The target was a DUF1476 family protein from Alphaproteobacteria, and its site was a mostly helical surface.

Target sequence: MYNPDLDEIEMQTQDQIIARRNLRLGIWAGMRLGFRGERLSQYAQDVMAADYRLPGPDDVIEKITDDFEDRGVDYPIDLIRLEMQRLERQVRAELSATD

Starting minibinder, 86 residues: QEEEEEKSKSKSEKNEFKKELAKVLKDFIINPIKQFAGSPEAARAYRRLAAALSDDDSIDELLSIFDDVVPLLKRAAREEEAARRQ

Computed backbone of the complex, before any changes:
Amino acid sequence: MYNPDLDEIEMQTQDQIIARRNLRLGIWAGMRLGFRGERLSQYAQDVMAADYRLPGPDDVIEKITDDFEDRGVDYPIDLIRLEMQRLERQVRAELSATD
Amino acid sequence: QEEEEEKSKSKSEKNEFKKELAKVLKDFIINPIKQFAGSPEAARAYRRLAAALSDDDSIDELLSIFDDVVPLLKRAAREEEAARRQ
């Protein structure tokens, strides 16, 4: 018997991982740009919105890379990708521990 | 050497990061909840947020509320896109 509730749970978990990852990455990047408080909150939300409209991690990475370039933050794109991977592992561990 | 760099980042930056994460979570949750004021899902998320905001800024509780809000945000984004096409 196929159980569509299990498929929905798996999709919800993946969405949770991606959303939490993008939130943390947006905060990390915004802090490196010198943003704090309300400005940082808006930046993190802008980073998350990049994924809502254009799915996939590349648009998030490209946004951060462009923003770093615009503000003179010298940070290689490969290290931004590594930070995204590290944050995703952290989020997966957090969600697995609370299951 | 990667380990050393990560340790230095984790001590001071993790504390500051957690403070900013809590602030961003509160702002992120508050704005969508106001947008969905007539929704039972939004009302439930608002009650959880109000409890978290009136006490310690528990990141775990804020993240749990954030997880509940994400499906509402995705639905709102799809509805907003559909409305733009009309």

The site had a nonpolar middle, formed by target Ala19, Leu23, Ile27, Trp28, Met31 and Met48, bordered by polar residues such as Asp15, Gln16, Arg20, Arg36 and Ser41. The binder met it mainly with its second and fourth helices. All structures and binding outcomes here were computed, and none was checked by experiment. Each round mutated the binder, working from the best design so far.

In round 1, after Glu16→Trp, the predicted affinity was about the same. This second-helix position lost its salt bridge to target Arg36 but still rested against Met31, suggesting that the charge pair was replaceable. The starting design was retained.

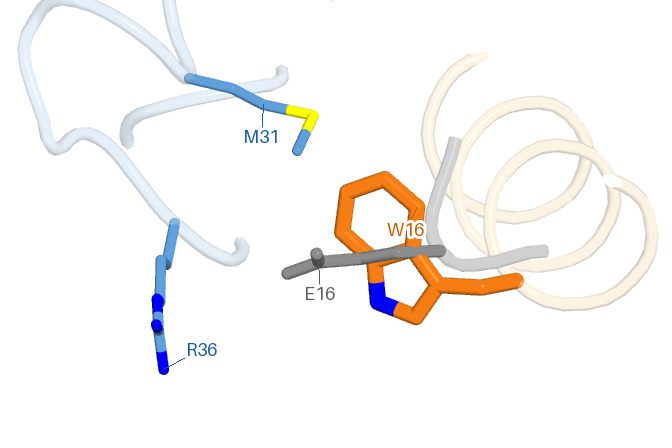
Glu16→Trp beside target Met31 and Arg36, with the old side chain gray, the new one orange and target residues blue. These views use one predicted model apiece and draw its polar contacts as dashes; the text follows the consensus of the predictions, so the two can differ.

In round 2, Phe17→Arg seemed inconsequential for predicted binding and was not kept. The second-helix phenylalanine had lain against target Arg24, Ile27 and Trp28, whereas arginine reached only Met31. Its long aliphatic stem may have supplied enough substitute packing.

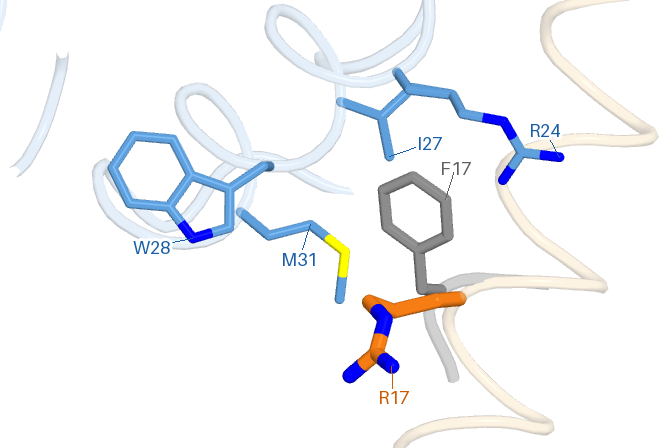
Phe17→Arg with target Arg24, Ile27, Trp28 and Met31.

The Phe66→Glu variant of round 3, modelled with the target, was seemingly a far weaker binder. From the fourth helix, the ring had nestled among target Ala19, Arg20, Leu23 and Met48; with glutamate, no reliable complex emerged. Burying a carboxylate in this largely nonpolar patch probably cost too much, even with target Arg20 nearby.

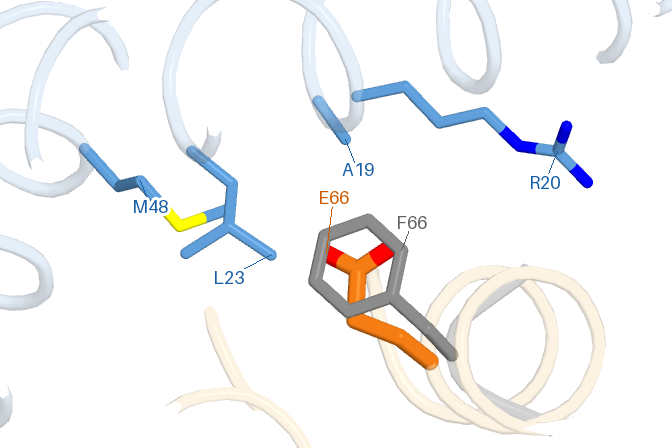
Phe66→Glu with target Ala19, Arg20, Leu23 and Met48.

For the round 4 binder, carrying Phe17→Trp/Asp27→Leu/Phe66→Asp/Val70→Phe, predicted association was strongly disfavored relative to the best design so far. Its placement was uncertain. An acid at binder position 66 was again suspect, although leucine also removed the side chain that hydrogen-bonded to target Ser41, and the two bulkier residues might have crowded the interface.

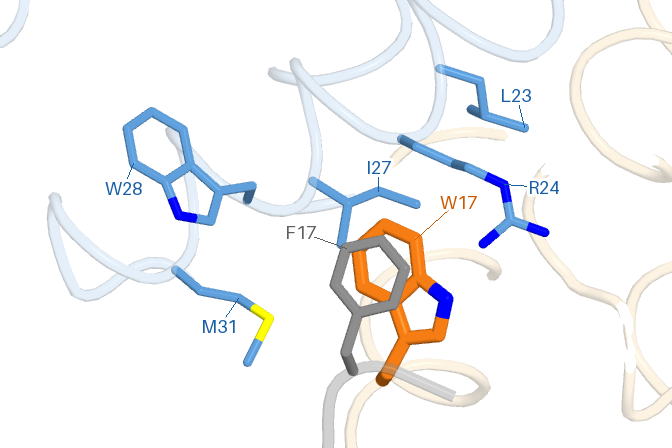
Phe17→Trp laid onto the earlier pose, near target Leu23, Arg24, Ile27, Trp28 and Met31.

In round 5, computed binding under Glu16→Asp/Phe17→Tyr/Asp67→Gln was preserved. The shorter Asp16 lost touch with the target, while Tyr17 leaned on target Ile27 and Met31. In the fourth helix, Gln67 traded a salt bridge to target Arg20 for hydrogen bonds to Gln16 and Arg20, apparently an acceptable exchange. The starting design still stood.

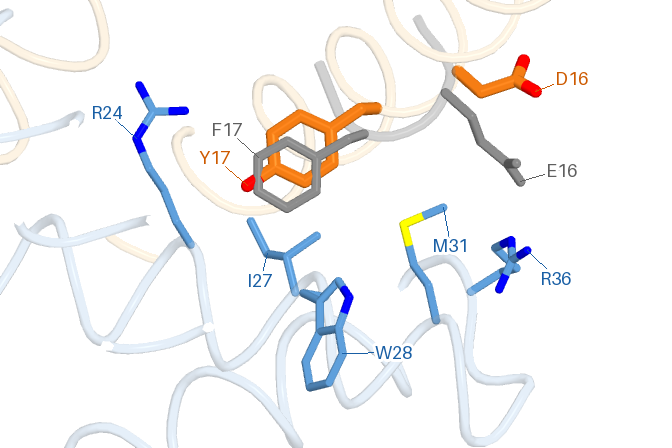
Phe17→Tyr and Glu16→Asp with target Arg24, Ile27, Trp28, Met31 and Arg36.

After Pro71→Val in round 6, the predicted affinity was higher, and the mutation was carried forward. Proline had made no lasting target contact, but valine pressed against target Gln12 and Gln16. Nearby, binder Asp67 gained a backbone hydrogen bond to target Gln16, and binder Val70 and Arg78 reached target Asp15 and Met11, respectively, although binder Lys74 lost its salt bridge to Asp15. Proline lacks the amide hydrogen that helices use, so replacing it plausibly helped the fourth helix settle against the target.

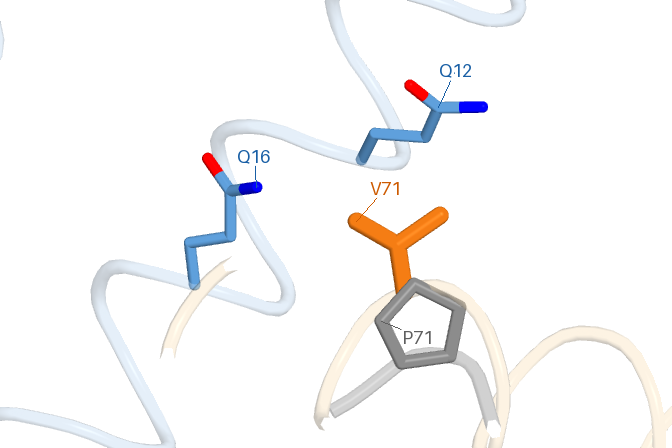
Pro71→Val with target Gln12 and Gln16.

In round 7, Phe17→Leu/Phe66→Val/Arg75→Tyr seemed highly unfavorable to predicted binding. No dependable arrangement was found. Two interface rings had given way to smaller side chains, and tyrosine could not keep the salt bridge from binder Arg75 to target Glu8. Valine may have been too small to replace Phe66, but its effect was not isolated.

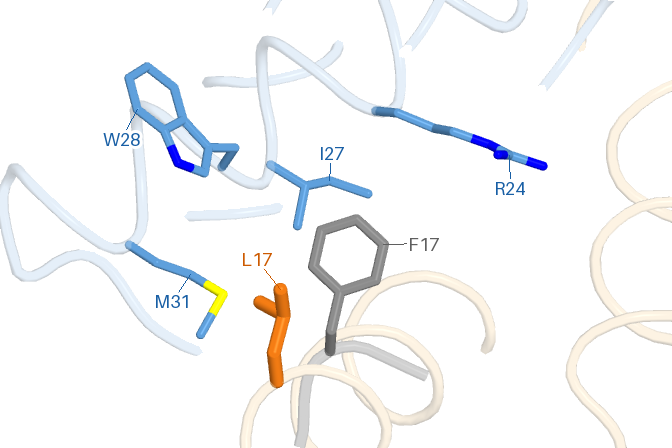
Phe17→Leu with target Arg24, Ile27, Trp28 and Met31.

Modelled in round 8, the Phe17→Tyr variant was seemingly no different as a binder and was set aside. Phenylalanine had by now spanned target Arg24, Ile27, Trp28 and Met31. Tyrosine kept only Ile27, while binder Val24 picked up target Ala44, perhaps in compensation.

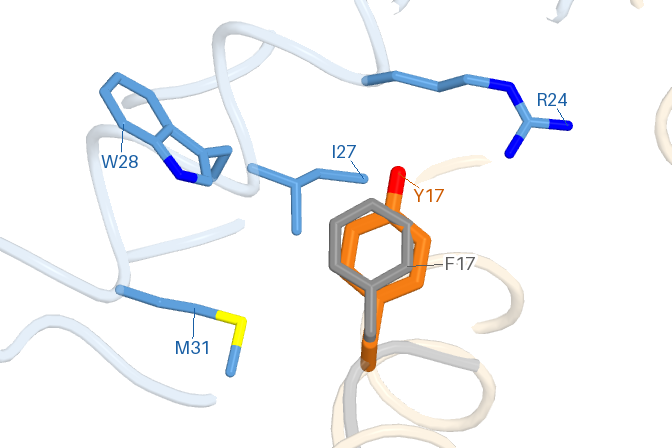
Phe17→Tyr with target Arg24, Ile27, Trp28 and Met31.

For the binder carrying Phe36→Leu in round 9, computed association was on par with the best design so far. Neither side chain at this loop position steadily touched the target, which probably explained the indifference. Phenylalanine stayed.

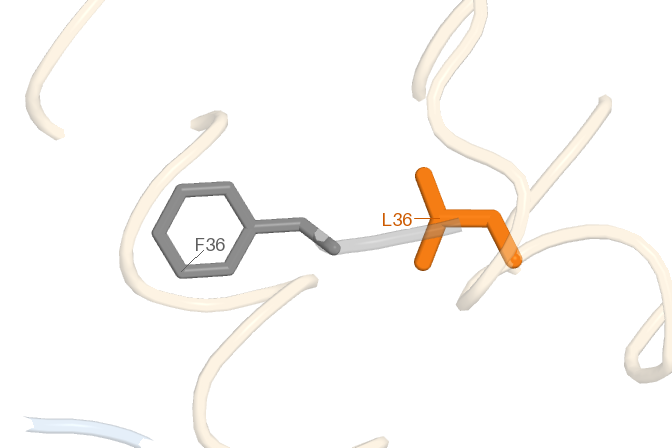
Phe36→Leu, with the old binder laid onto the new pose and no target residue close enough to draw.

In round 10, predicted binding under Glu16→Asn/Val24→Glu/Phe36→Leu/Ala77→Trp was severely impaired. The binder could not be placed with confidence. Its Val24, in the second helix, had sat against target Leu23, Ile27 and Ser41, so a charge beside those nonpolar side chains was a plausible cause, though the accompanying mutations could have contributed.

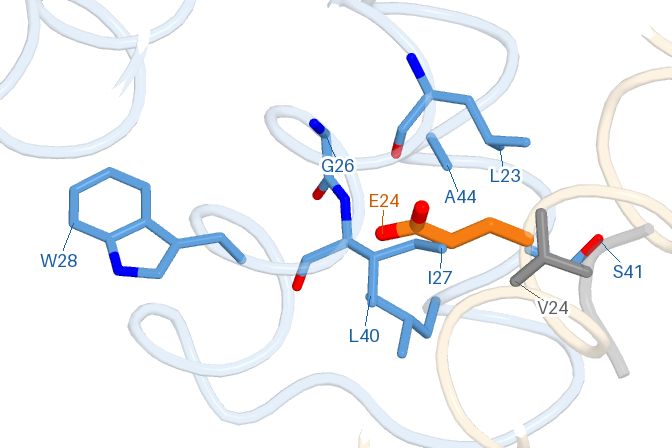
Val24→Glu laid onto the earlier pose, near target Leu23, Ile27, Leu40, Ser41 and Ala44.

After Val24→Tyr/Ile33→Ser/Gln35→Tyr/Arg78→His in round 11, the expected affinity was far lower. With no trustworthy complex, the cause remained open. Tyrosine may have overfilled the space held by binder Val24, while replacing Arg78 removed a side chain that touched target Met11 and paired with Asp15.

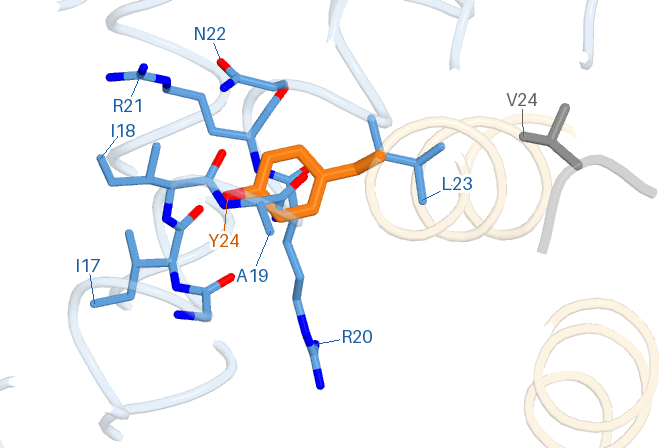
Val24→Tyr laid onto the earlier pose, with target Gln16 through Leu23.

In round 12, Leu21→Asp/Phe66→Tyr/Lys74→Arg appeared very unfavorable to modelled binding. Binder Leu21 had covered target Leu23 and Ile27, and aspartate held neither. Binder Tyr66 kept target Ala19 and Met48 but lost Arg20 and Leu23, and binder Glu16 and Phe17 also shed contacts. New packing of binder Leu73 and Arg74 against target Tyr52 apparently could not offset this retreat from the nonpolar middle.

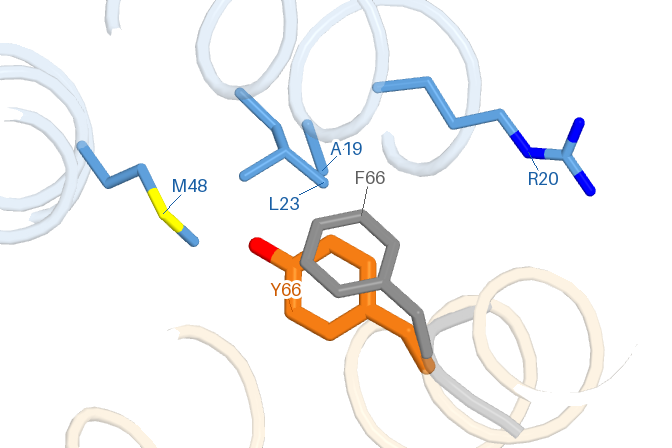
Phe66→Tyr with target Ala19, Arg20, Leu23 and Met48.

The Asp27→Thr/Phe28→Tyr/Leu63→Ile/Asp67→Asn variant of round 13 was modelled as a far weaker binder. It had no well-defined position on the target. Both aspartates had made polar links, to target Ser41 and Arg20, while binder Phe28 and Leu63 had touched target Met48 and Arg20. Modest changes across both helices may have added up, but none could be singled out.

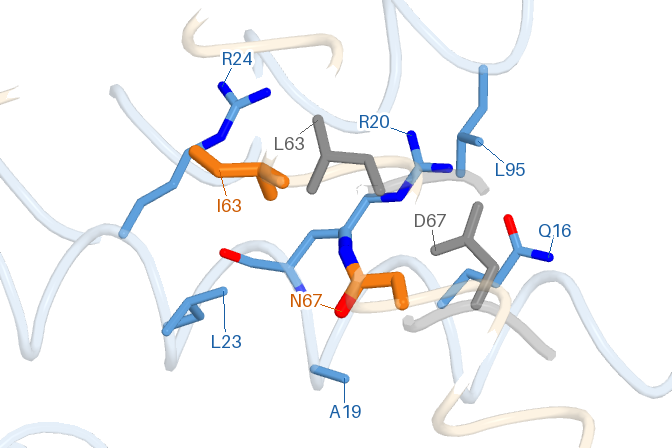
Asp67→Asn and Leu63→Ile with target Gln16, Ala19, Arg20, Leu23, Arg24 and Leu95.

With Asp67→Leu alone in round 14, predicted association was strongly disfavored. No convincing complex remained. Aspartate had engaged target Gln16 and formed a salt bridge with Arg20, whereas leucine offered neither charge nor side-chain hydrogen bonds. Since glutamine had been tolerated in round 5, a suitable polar partner seemed more important than charge itself, although round 13 showed that polarity there was no guarantee.

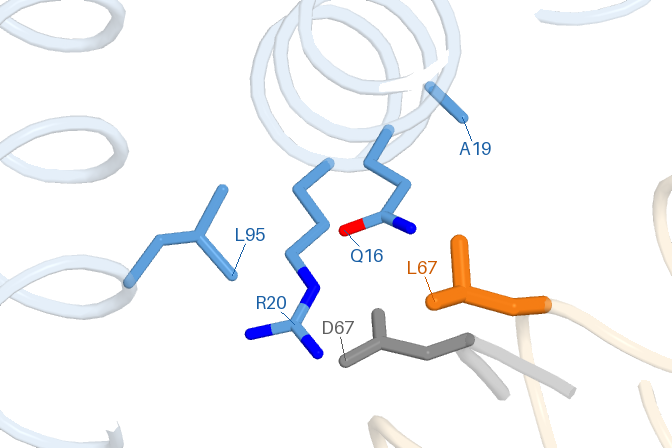
Asp67→Leu with target Gln16, Ala19, Arg20 and Leu95.

In round 15, computed binding under Gln35→Tyr was preserved. The loop glutamine had only grazed target Ala49 and Tyr52, and tyrosine settled against Ala49. This peripheral contact apparently added little, and the mutation was not adopted.

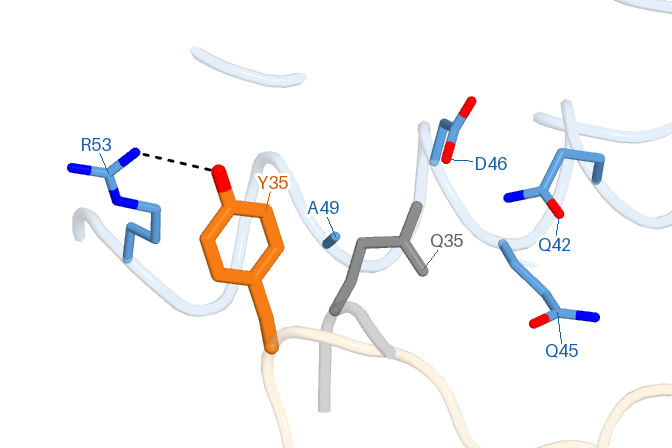
Gln35→Tyr with target Gln42, Gln45, Asp46, Ala49 and Arg53.

After Lys7→Ser/Ser8→Gly/Lys9→Phe/Val24→Thr in round 16, the predicted affinity was higher, and all four joined Val71 in the best design so far. Binder positions 7 to 9, where the first helix ran into a loop, had lacked stable target contacts. Now Ser7 made backbone hydrogen bonds to target Trp28 and Arg32, Gly8 did so to Arg32, and Phe9 lay against target Trp28, Met31 and Arg32. Binder Thr24, shaped much like valine, kept the same partners. The newly engaged segment therefore seemed the likelier source of the gain, though no mutation was tested alone.

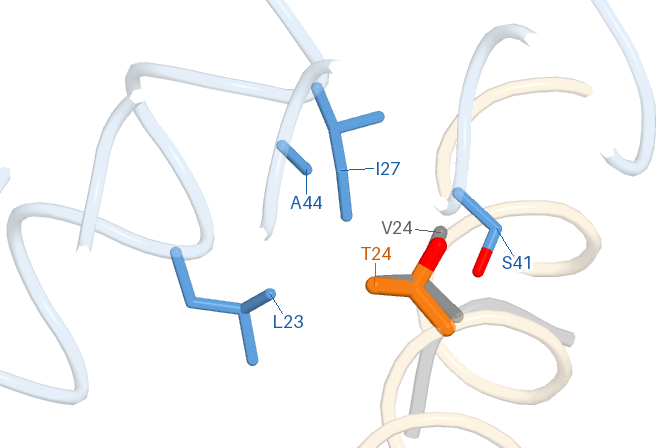
Val24→Thr with target Leu23, Ile27, Ser41 and Ala44.

In round 17, Asp68→Ser seemed inconsequential for predicted binding and was dropped. This fourth-helix aspartate had merely brushed target Gln16, and serine made no persistent contact, so there was probably little to lose.

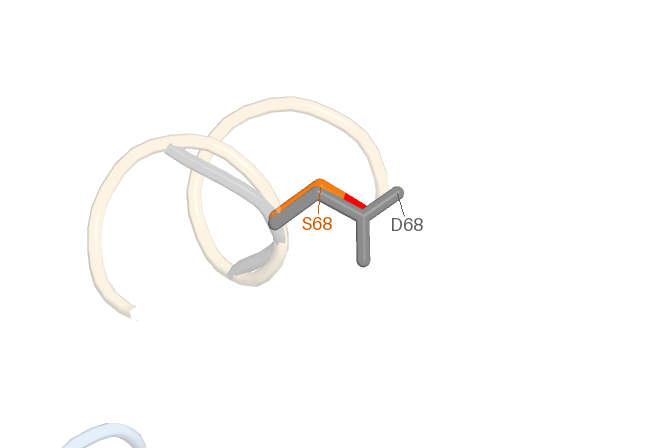
Asp68→Ser, with no target residue close enough to draw.

The Phe17→Tyr/Lys23→Glu/Ala77→Glu variant, modelled in round 18, seemed no different as a binder and was not kept. Binder Tyr17 retained the ring's contacts and added a hydrogen bond to the backbone of target Arg24. Binder Glu23 lost lysine's contacts with target Gly37 and Glu38, and Glu77 stayed unengaged. The gain and loss may have cancelled, or both may have been minor.

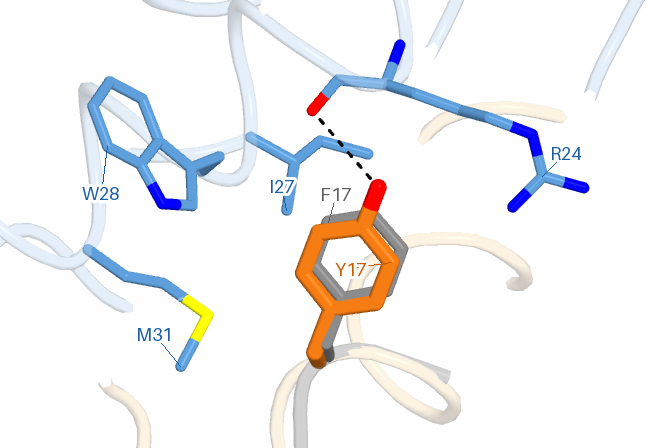
Phe17→Tyr beside target Arg24, Ile27, Trp28 and Met31.

For the binder carrying Gln1→Asn/Phe28→Tyr/Ala76→Val in round 19, predicted association was favored over the best design so far, and all three were kept. Binder Tyr28 met target Gln45 and Met48 just as phenylalanine had, and the other two positions had no steady target partners before or after. The contacts did not explain the gain.

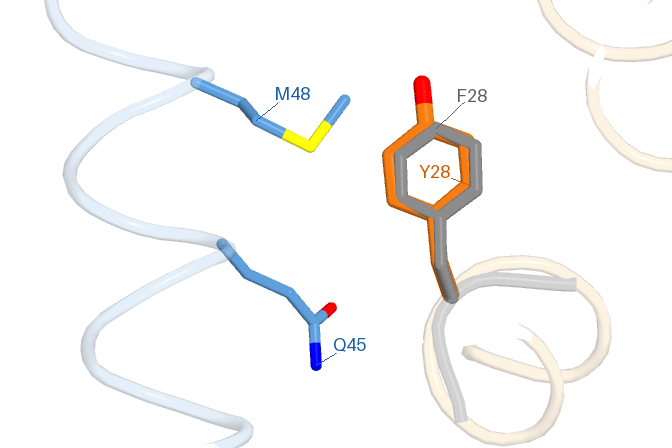
Phe28→Tyr with target Gln45 and Met48.

That design was the best overall, combining Gln1→Asn/Lys7→Ser/Ser8→Gly/Lys9→Phe/Val24→Thr/Phe28→Tyr/Pro71→Val/Ala76→Val. It was predicted to bind far better than the start, through a confidently modelled interface.

Final sequence: NEEEEESGFSKSEKNEFKKELAKTLKDYIINPIKQFAGSPEAARAYRRLAAALSDDDSIDELLSIFDDVVVLLKRVAREEEAARRQ

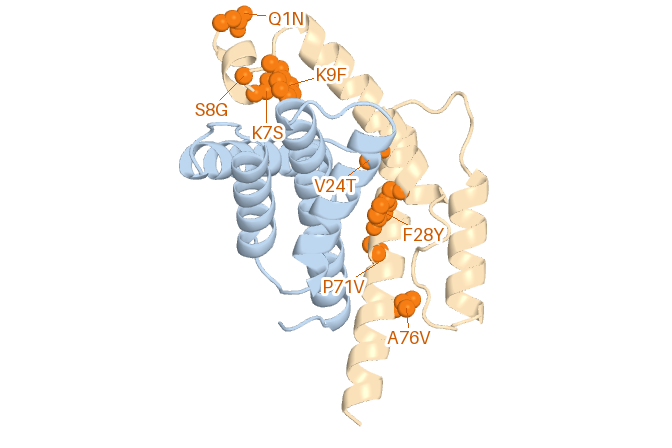
The final complex, with the target pale blue, the binder pale orange and side chains that differ from the start as orange spheres.

Taken together, the predictions favored a binder that covered the target's nonpolar middle with nonpolar side chains: Phe66 against target Ala19, Leu23 and Met48, supported by binder Leu21 and Leu25 around target Leu23. They favored compact valine or threonine at binder position 24, an aromatic ring at 28, and aspartate or glutamine at 67 to partner target Gln16 and Arg20. The interface grew with valine in place of proline at binder position 71, and with a Ser7, Gly8 and Phe9 segment reaching target Trp28 and Arg32.

Binder positions 16, 17, 35, 36 and 68 tolerated single substitutions without predicted benefit. The clearest things to avoid were an acid at 66 and leucine at 67. Charge at 21 or 24, and bulk at 24, also appeared unfavorable, though only ever in the company of other mutations.